# Tuning a minibinder against an archaeal winged helix-turn-helix protein

A leucine flanked by a proline and an arginine marked one end of the binding site, offering an oily side chain right beside a positive charge. The target was a winged helix-turn-helix domain-containing protein from an unclassified member of Candidatus Micrarchaeota, and the sequence used may be only one domain of it.

Target sequence: MVSIEQYFGECAGVIWRALNGKAPQSLSQLSRSTKLSPARLNAGLGWLAREGKLQVDGDAPLRYRFSLK

Starting binder, a 93-residue minibinder: SSFTAEEVREAIEELKEVKENGGPGAWFVYIIVFNFLEDVAEELGDEEALRELKEIEREFNKLFMSDEEDYEKLKRLMERIIKILERVLRQLS

Folding the sequences together gives this model.
């Protein structure tokens, strides 16, 4: 059994590694590279954003690209 | 091909699930599946799908920027995306 904090941190870690040193990625590209379900991808992105580690570019939702600060 | 029929089937199933059941993540799944289909259509050179996706994107942006929660309009956009995914699946099968 994992704690809730461990769960979110693990999702965030997977995403962090997928973004580290890479060009900005769409949600679809992150979903494919991380193999995370949409729910887990959302959880990890929220965690990274709360930690101030996430950069989002794009002027409309379907054009958003994600990178690390 | 960088994309498989299995991946397309999975996208269809995910979008159908949120269309039917709703939930706080429905917008997130919509964005993921839209991005995916756009990439598949570009790789296939499916210009008809790309034109349809541009129309769908315009409607989505209006809906997303609205102060109103209009889930019926979102479901209609999901239905259009599912139809395109099903057509694309036949191309990959």
């Amino acid at each position: 059994m994992v704690s809730i904090e461990q769960y979110f941190g693990e999702c965030a870690g997977v995403i962090w590694r997928a973004l580290n040193g890479k060009a900005p990625q769409s949600l679809s590209q992150l979903s494919r590279s991380t193999k995370l379900s949409p729910a887990r991808l959302n959880a990890g992105l929220g965690w990274l954003a709360r930690e101030g580690k996430l950069q989002v570019d794009g002027d409309a939702p379907l054009r958003y690209r994600f990178s690390l600060k | 091909s960088s994309f498989t029929a299995e991946e397309v089937r999975e996208a269809i199933e995910e979008l159908k699930e949120v269309k039917e059941n709703g939930g706080p993540g429905a917008w997130f799944v919509y964005i993921i599946v839209f991005n995916f289909l756009e990439d598949v259509a570009e790789e296939l050179g499916d210009e008809e799908a790309l034109r349809e996706l541009k129309e769908i994107e315009r409607e989505f942006n209006k809906l997303f920027m609205s102060d109103e929660e209009d889930y019926e309009k979102l479901k209609r956009l999901m239905e259009r995306i599912i139809k395109i995914l099903e057509r694309v699946l036949r191309q990959l099968s």

Nothing was measured in the lab: every structure was computed, and every effect was judged from the predicted interface.

In the starting model, the binder's second helix lay across the site. Its Phe28, Val29 and Ile32 gathered around target Pro38, while its Tyr30, Ile31 and Phe34 met target Leu62. The third helix and the following loop added Phe60 and Phe64 against target Pro61. Binder Glu38 and Glu57 formed salt bridges with target Arg63, and binder Glu7 formed one with target Arg32. Each variant was built from the best design so far and compared with it.

## The faces opposite target Leu62 and Pro38

With methionine in place of Ile31 and glutamate in place of Phe60, the binder's predicted affinity held steady. Met31 kept the isoleucine's contacts with target Leu27 and Leu62 and also reached Pro61. Glu60 still touched target Leu62 but gave up the phenylalanine's contact with Pro61. One substitution may have compensated for the other, though neither was tried alone. The starting design was kept.

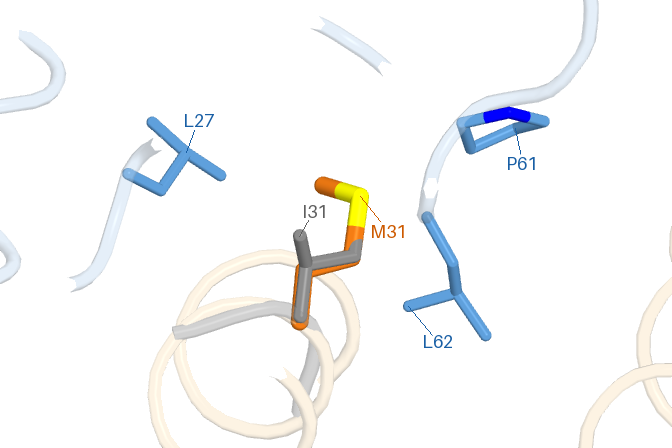
Methionine in place of Ile31 near target Leu27, Pro61 and Leu62, with the old side chain in gray, the new one in orange and the target's residues in blue. Dashes in these pictures mark polar contacts in a single prediction; a bond that most other predictions lack is treated as absent in the text.

The model suggested that tyrosine in place of Ala11 hindered recognition of the target. The alanine, on the binder's first helix, had made no consistent contact, and the variant could not be placed on the target with confidence. The large ring may have been hard to accommodate among its existing neighbors, but no contacts were available to confirm that. Ala11 stayed.

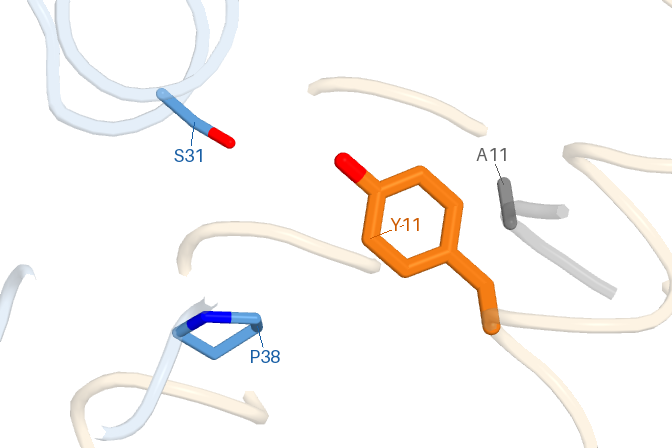
Tyrosine in place of Ala11, shown with target Ser31 and Pro38.

For methionine in place of Gly25, the prediction was favorable. Glycine, near the start of the second helix, had no side chain to offer, whereas methionine lay against target Asn42. Elsewhere, binder Phe36 took over from Phe3 in touching target Arg32. The long, flexible side chain probably covered target surface that had been left bare, and methionine also suits a helix better than glycine does. This became the best design so far.

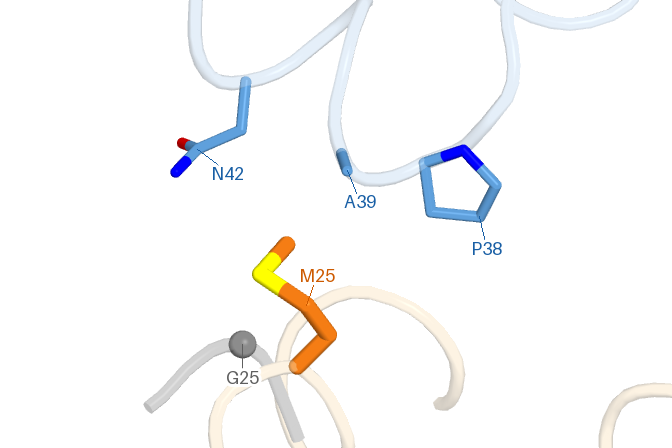
Methionine in place of Gly25, with target Pro38, Ala39 and Asn42.

## The middle of the second helix and its neighbors

The variant with glutamine in place of Asn35 was predicted to bind more tightly than the best design so far. Asparagine had rested against target Ser26 and Ser28 and hydrogen-bonded to the backbone of Leu27 and Leu62. Glutamine kept those bonds and added one to the backbone of target Ser28, although the serine packing and binder Tyr30's contact with Leu62 dropped away. One extra methylene apparently put the amide in a better position to link two separate stretches of the target chain. Gln35 was carried forward.

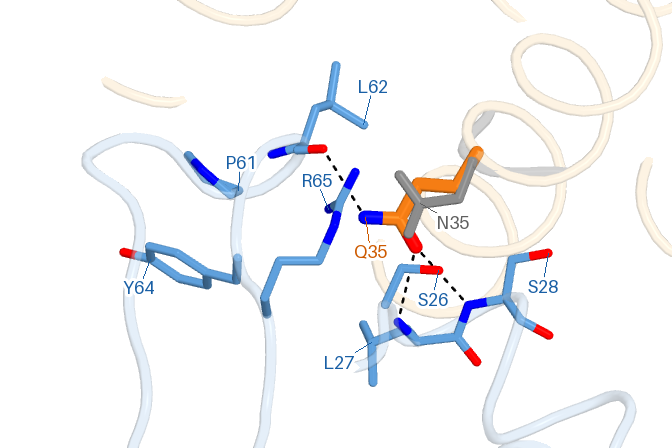
Glutamine in place of Asn35, with target residues including Ser26, Leu27, Ser28 and Leu62.

When the binder received tyrosine in place of Phe36, its computed affinity stayed about level. Both residues lay against target Arg32 and made a backbone hydrogen bond with Ser28, and binder Phe3 regained its contact with Arg32. The added hydroxyl found no partner, so the two rings seemed to do the same job. Phe36 was retained.

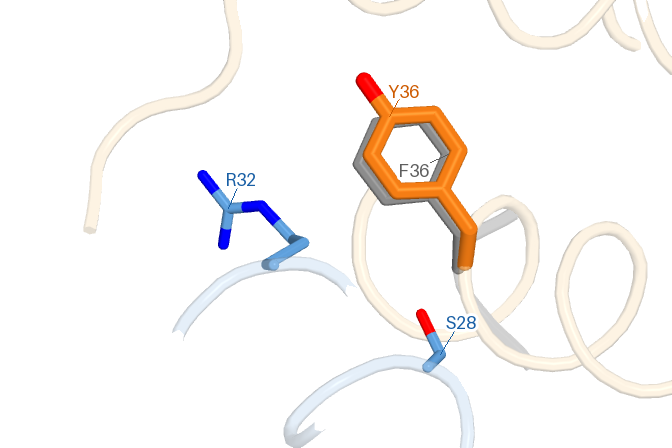
Tyrosine in place of Phe36, beside target Ser28 and Arg32.

Under the substitution of alanine in place of Ile32, predicted affinity fell sharply. Isoleucine had nestled against target Leu27 and Ser31. Alanine still touched Leu27 and gained a backbone hydrogen bond with Ser28, but it no longer reached Ser31. A lone methyl group probably left a gap where the branched side chain had been buried, and the new bond did not make up for it. The substitution was dropped.

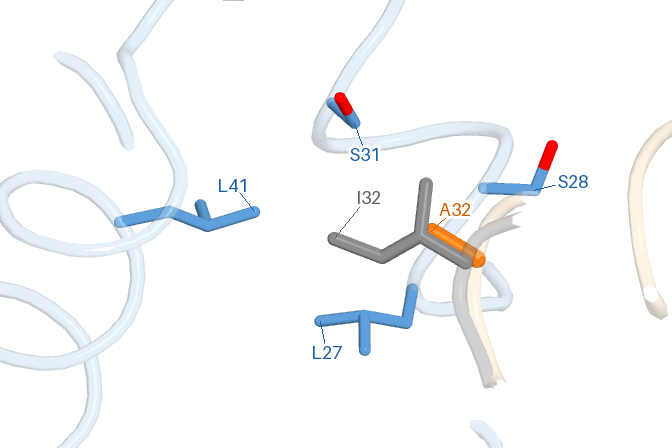
Alanine in place of Ile32, with target Leu27, Ser28, Ser31 and Leu41.

According to the model, leucine in place of Ile31 together with leucine in place of Phe64 weakened recognition. Leu31 kept target Leu27 and Leu62 and added Pro61, and Leu64 touched Pro61 just as the phenylalanine had. Binder Tyr30 also returned to target Leu62. These contacts did not explain the decline, and neither substitution could be singled out. Both were set aside.

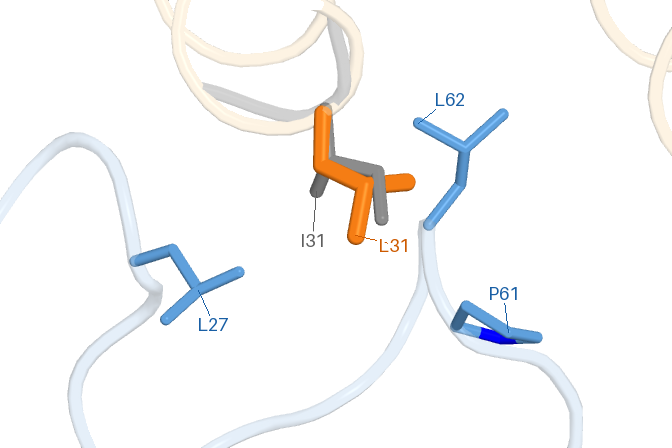
Leucine in place of Ile31, with target Leu27, Pro61 and Leu62.

Leucine in place of Gln35 drew a strongly unfavorable prediction. The glutamine's hydrogen bonds to the backbone of target Leu27, Ser28 and Leu62 gave way to a model with no dependable binding position. Leucine is of similar size but has no polar group, so it would probably cover those backbone atoms without replacing the water they lost. Gln35 stayed.

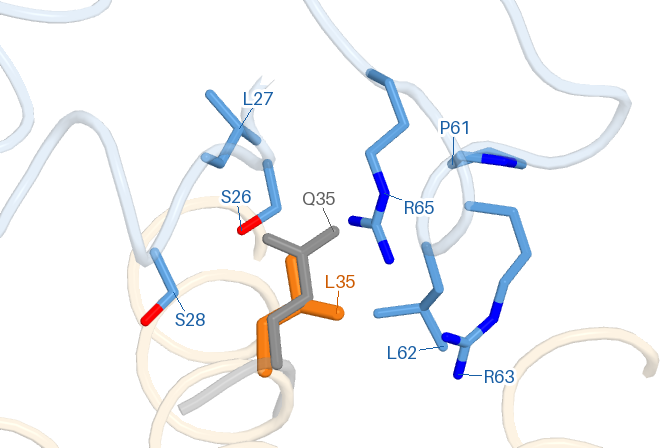
Leucine in place of Gln35, with target residues including Leu27, Ser28 and Leu62.

## Around target Asn42, Arg63 and Pro61

A variant carrying threonine in place of Phe28 and isoleucine in place of Phe34 was expected to bind about as tightly as the best design so far. Phe28 had spanned target Leu27, Pro38, Leu41 and Asn42, while threonine touched Pro38 and hydrogen-bonded to Asn42. Ile34 preserved the contact with target Leu62.

The surroundings shifted as well. Binder Met25 left target Asn42, and binder Glu38 lost its salt bridge with Arg63. Meanwhile binder Phe3 met target Arg32, and binder Ile32 gained packing and a backbone hydrogen bond with Ser28. Gains and losses seemed to balance, which suggested that neither ring was indispensable. The pair was not adopted.

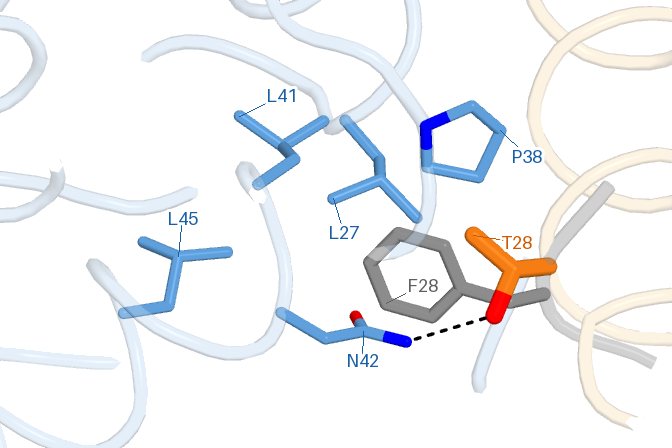
Threonine in place of Phe28, with target Leu27, Pro38, Leu41, Asn42 and Leu45.

Giving the binder aspartate in place of Glu57 sent its modelled affinity steeply down. On the third helix, both acids touched target Leu62 and formed a salt bridge with Arg63, so the contacts alone did not account for the loss. The shorter side chain may have reached the arginine only with strain, and aspartate is also a poorer helix former. Glu57 was kept.

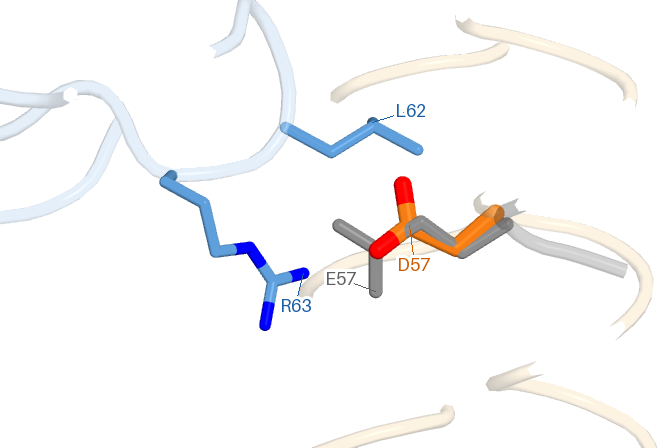
Aspartate in place of Glu57, with target Leu62 and Arg63.

With methionine in place of Phe34 and aspartate in place of Glu38, predicted affinity dropped a long way. The original residues had met target Leu62 and Arg63 respectively, and the variant had no reliable placement on the target. A shortened acid facing Arg63 recalled the previous result, but the methionine could equally have contributed. Neither was carried forward.

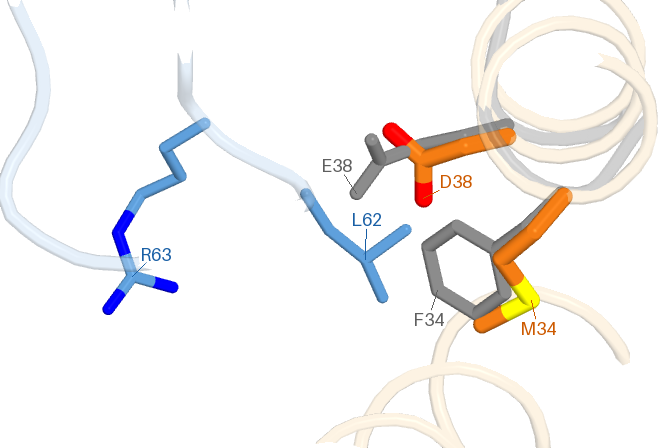
Methionine in place of Phe34 and aspartate in place of Glu38, with target Leu62 and Arg63.

The model indicated that methionine in place of Phe64 had little effect on recognition. From the loop after the third helix, the phenylalanine had leaned on target Pro61, whereas methionine made no lasting contact. That ring evidently added little overall. The best design so far was unchanged.

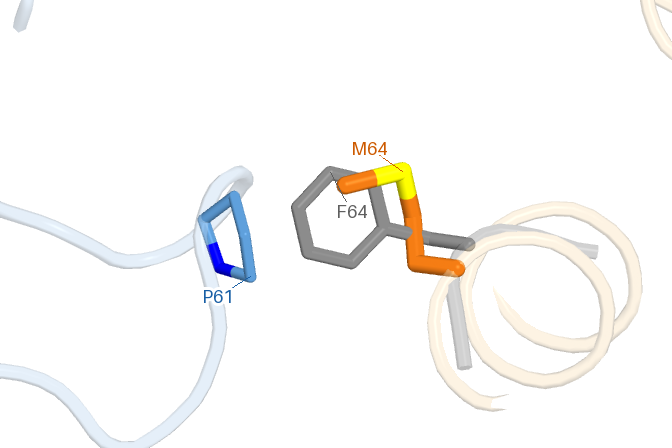
Methionine in place of Phe64, with target Pro61.

For leucine in place of Gln35 combined with lysine in place of Glu57, the forecast was very unfavorable. No trustworthy arrangement of the complex emerged. The variant lacked both the amide that bonded to the target backbone and the acid that paired with target Arg63, which lysine would be expected to repel. Leu35 alone had already caused a large predicted loss, so the lysine's share remained unknown. Both were discarded.

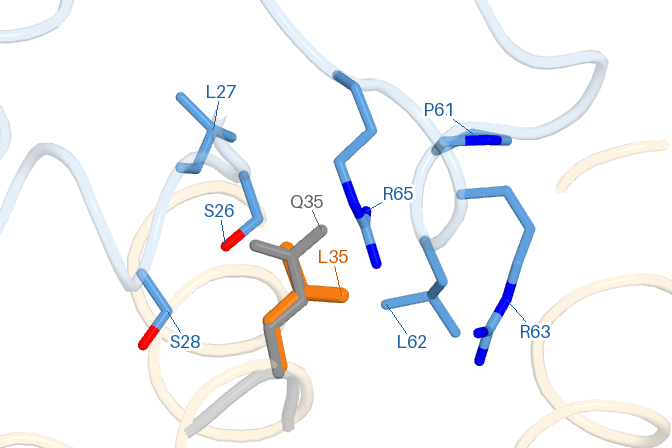
Leucine in place of Gln35, with the variant superimposed on the earlier design's pose, near target Leu27, Ser28, Leu62 and Arg63.

The variant with aspartate in place of Phe64 was computed to bind more tightly than the best design so far. It gave up the contact with target Pro61 and made no persistent new one. Methionine had shed the same contact without benefit, so the contacts did not explain the gain. Aspartate may have suited the binder's loop, or added a distant attraction to the target's arginines. Asp64 was carried forward.

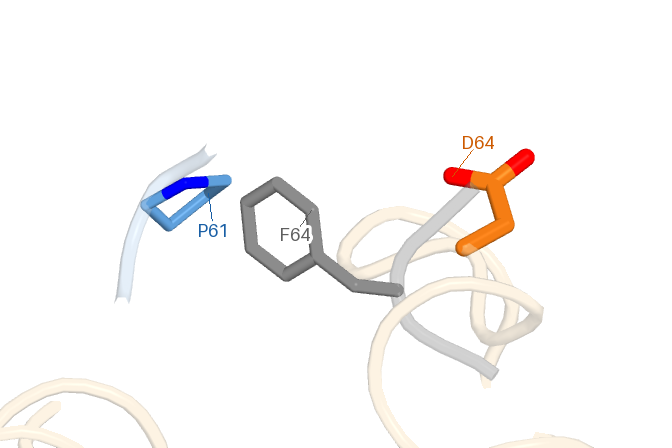
Aspartate in place of Phe64, with target Pro61.

Once the binder had glutamine in place of Glu57, its predicted affinity fell. Glutamine still lay against target Leu62, but the salt bridge with Arg63 became a hydrogen bond, and binder Ile32 lost touch with target Ser31. Aspartate had kept the charge and glutamine kept the length, yet both fared worse, which suggested that this position needed the two together. Glu57 stayed.

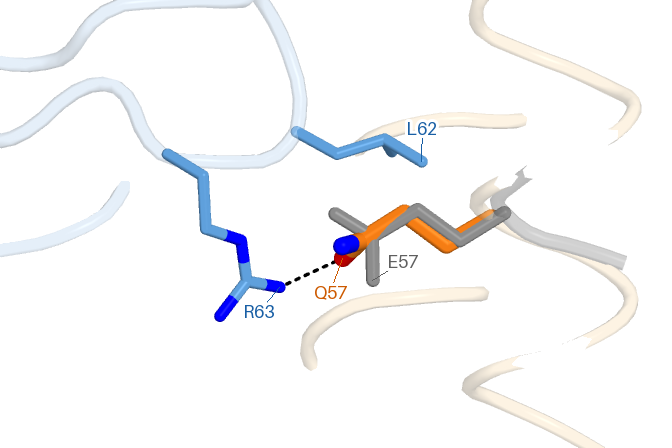
Glutamine in place of Glu57, with target Leu62 and Arg63.

## The rim of the site and the first helix

Under the substitution of glutamate in place of Phe36, computed affinity went down. The backbone hydrogen bond with target Ser28 disappeared, and glutamate only grazed Ser28 and Ser31, forming no salt bridge with nearby Arg32. Binder Ile32 lost target Ser31, while binder Glu14 picked up Pro38. Since tyrosine had been tolerated, a ring here may have helped seat the helix against the target. Phe36 remained.

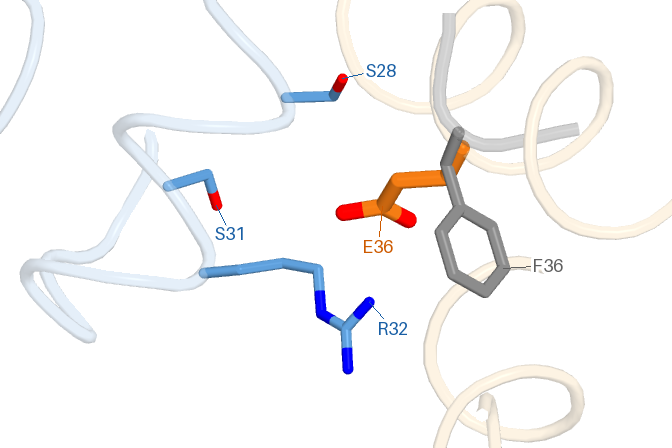
Glutamate in place of Phe36, with target Ser28, Ser31 and Arg32.

The model suggested that threonine in place of Met25 impaired recognition. By this stage methionine stretched across target Pro38, Ala39 and Asn42, while threonine reached only Ala39. Taken with the earlier glycine, this pointed to side-chain reach as the useful property. Met25 was retained.

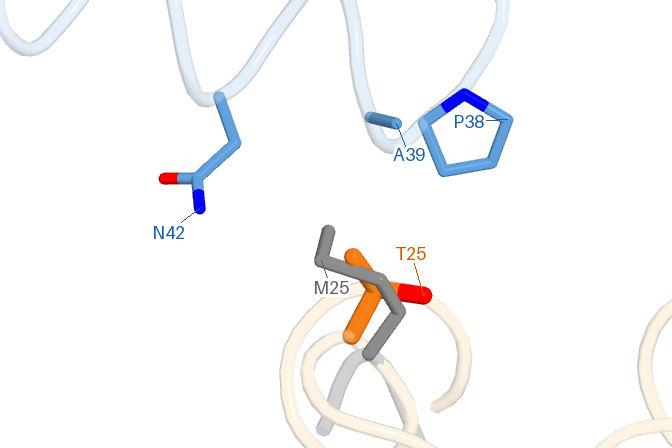
Threonine in place of Met25, with target Pro38, Ala39 and Asn42.

For tyrosine in place of Ala11 together with leucine in place of Glu14, the prediction was essentially no effect. Tyr11 brushed target Ser31 and Arg32, which alanine had not reached, and Leu14 skimmed Pro38 as lightly as glutamate had. Binder Tyr30 regained target Leu62. The tyrosine's earlier penalty therefore seemed to depend on context, either the neighboring leucine or the substitutions adopted since. The pair was left behind.

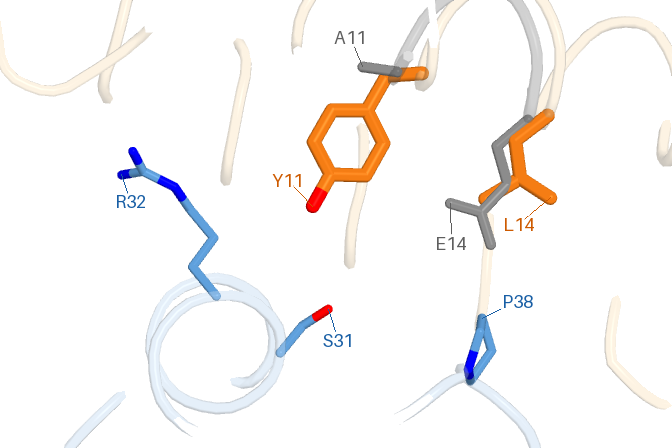
Tyrosine in place of Ala11 and leucine in place of Glu14, with target Ser31, Arg32 and Pro38.

The variant with lysine in place of Asn21 and tyrosine in place of Phe34 was predicted to bind more tightly than the best design so far. Position 21, on the first helix, had no regular contact with the target before or after. Tyr34 lay against target Leu62 as the phenylalanine had. The contacts offered no explanation, and the gain could not be assigned to either substitution. Both were kept.

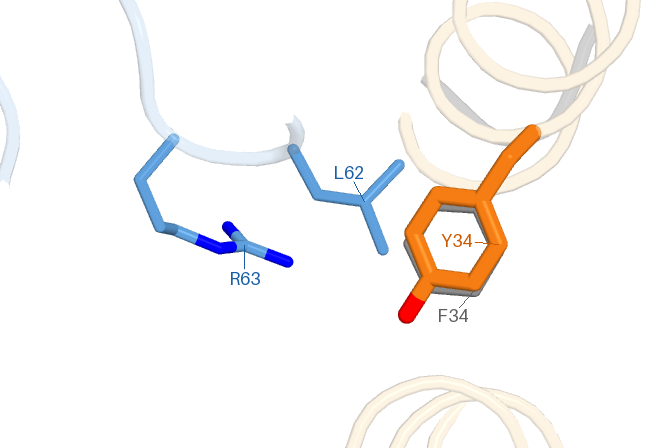
Tyrosine in place of Phe34, with target Leu62 and Arg63.

## The whole interface

That variant was the best design overall. It differed from the start by Lys21, Met25, Tyr34, Gln35 and Asp64, had a confidently modelled interface, and was predicted to bind far better.

Final binder: SSFTAEEVREAIEELKEVKEKGGPMAWFVYIIVYQFLEDVAEELGDEEALRELKEIEREFNKLDMSDEEDYEKLKRLMERIIKILERVLRQLS

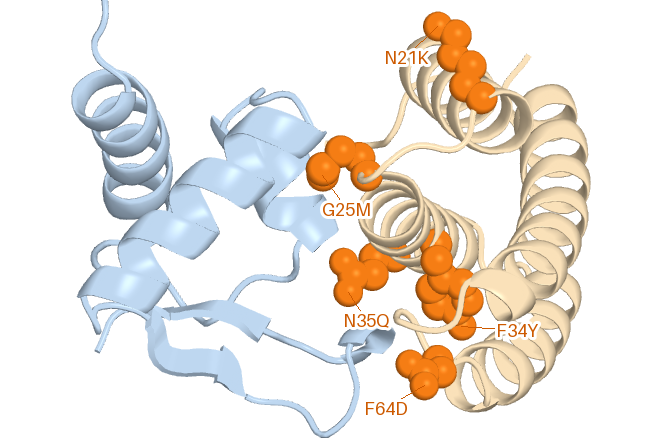
The final complex, with the target in pale blue, the binder in pale orange and the side chains that differ from the start as orange spheres.

Against this target, the predictions favored a polar anchor surrounded by nonpolar packing. The anchor was glutamine at binder position 35, bonding to the backbone of target Leu27, Ser28 and Leu62. Around it they favored a bulky aliphatic residue at 32 against target Leu27, a long side chain at 25 across target Pro38, Ala39 and Asn42, and an aromatic ring at 36. Target Arg63 was best served by full-length glutamates, clearly at binder position 57 and less certainly at 38.

Binder Ile31, Tyr34 and Phe60 covered target Leu62, and binder Phe28 and Val29 covered Pro38, although positions 28, 31, 34 and 60 each accepted a replacement in some paired variant. At position 64, aspartate was preferred to a ring touching target Pro61. The predictions argued against burying the target's backbone under a nonpolar residue at 35, shrinking 25 or 32, putting an acid at 36, and shortening or neutralizing the glutamate at 57.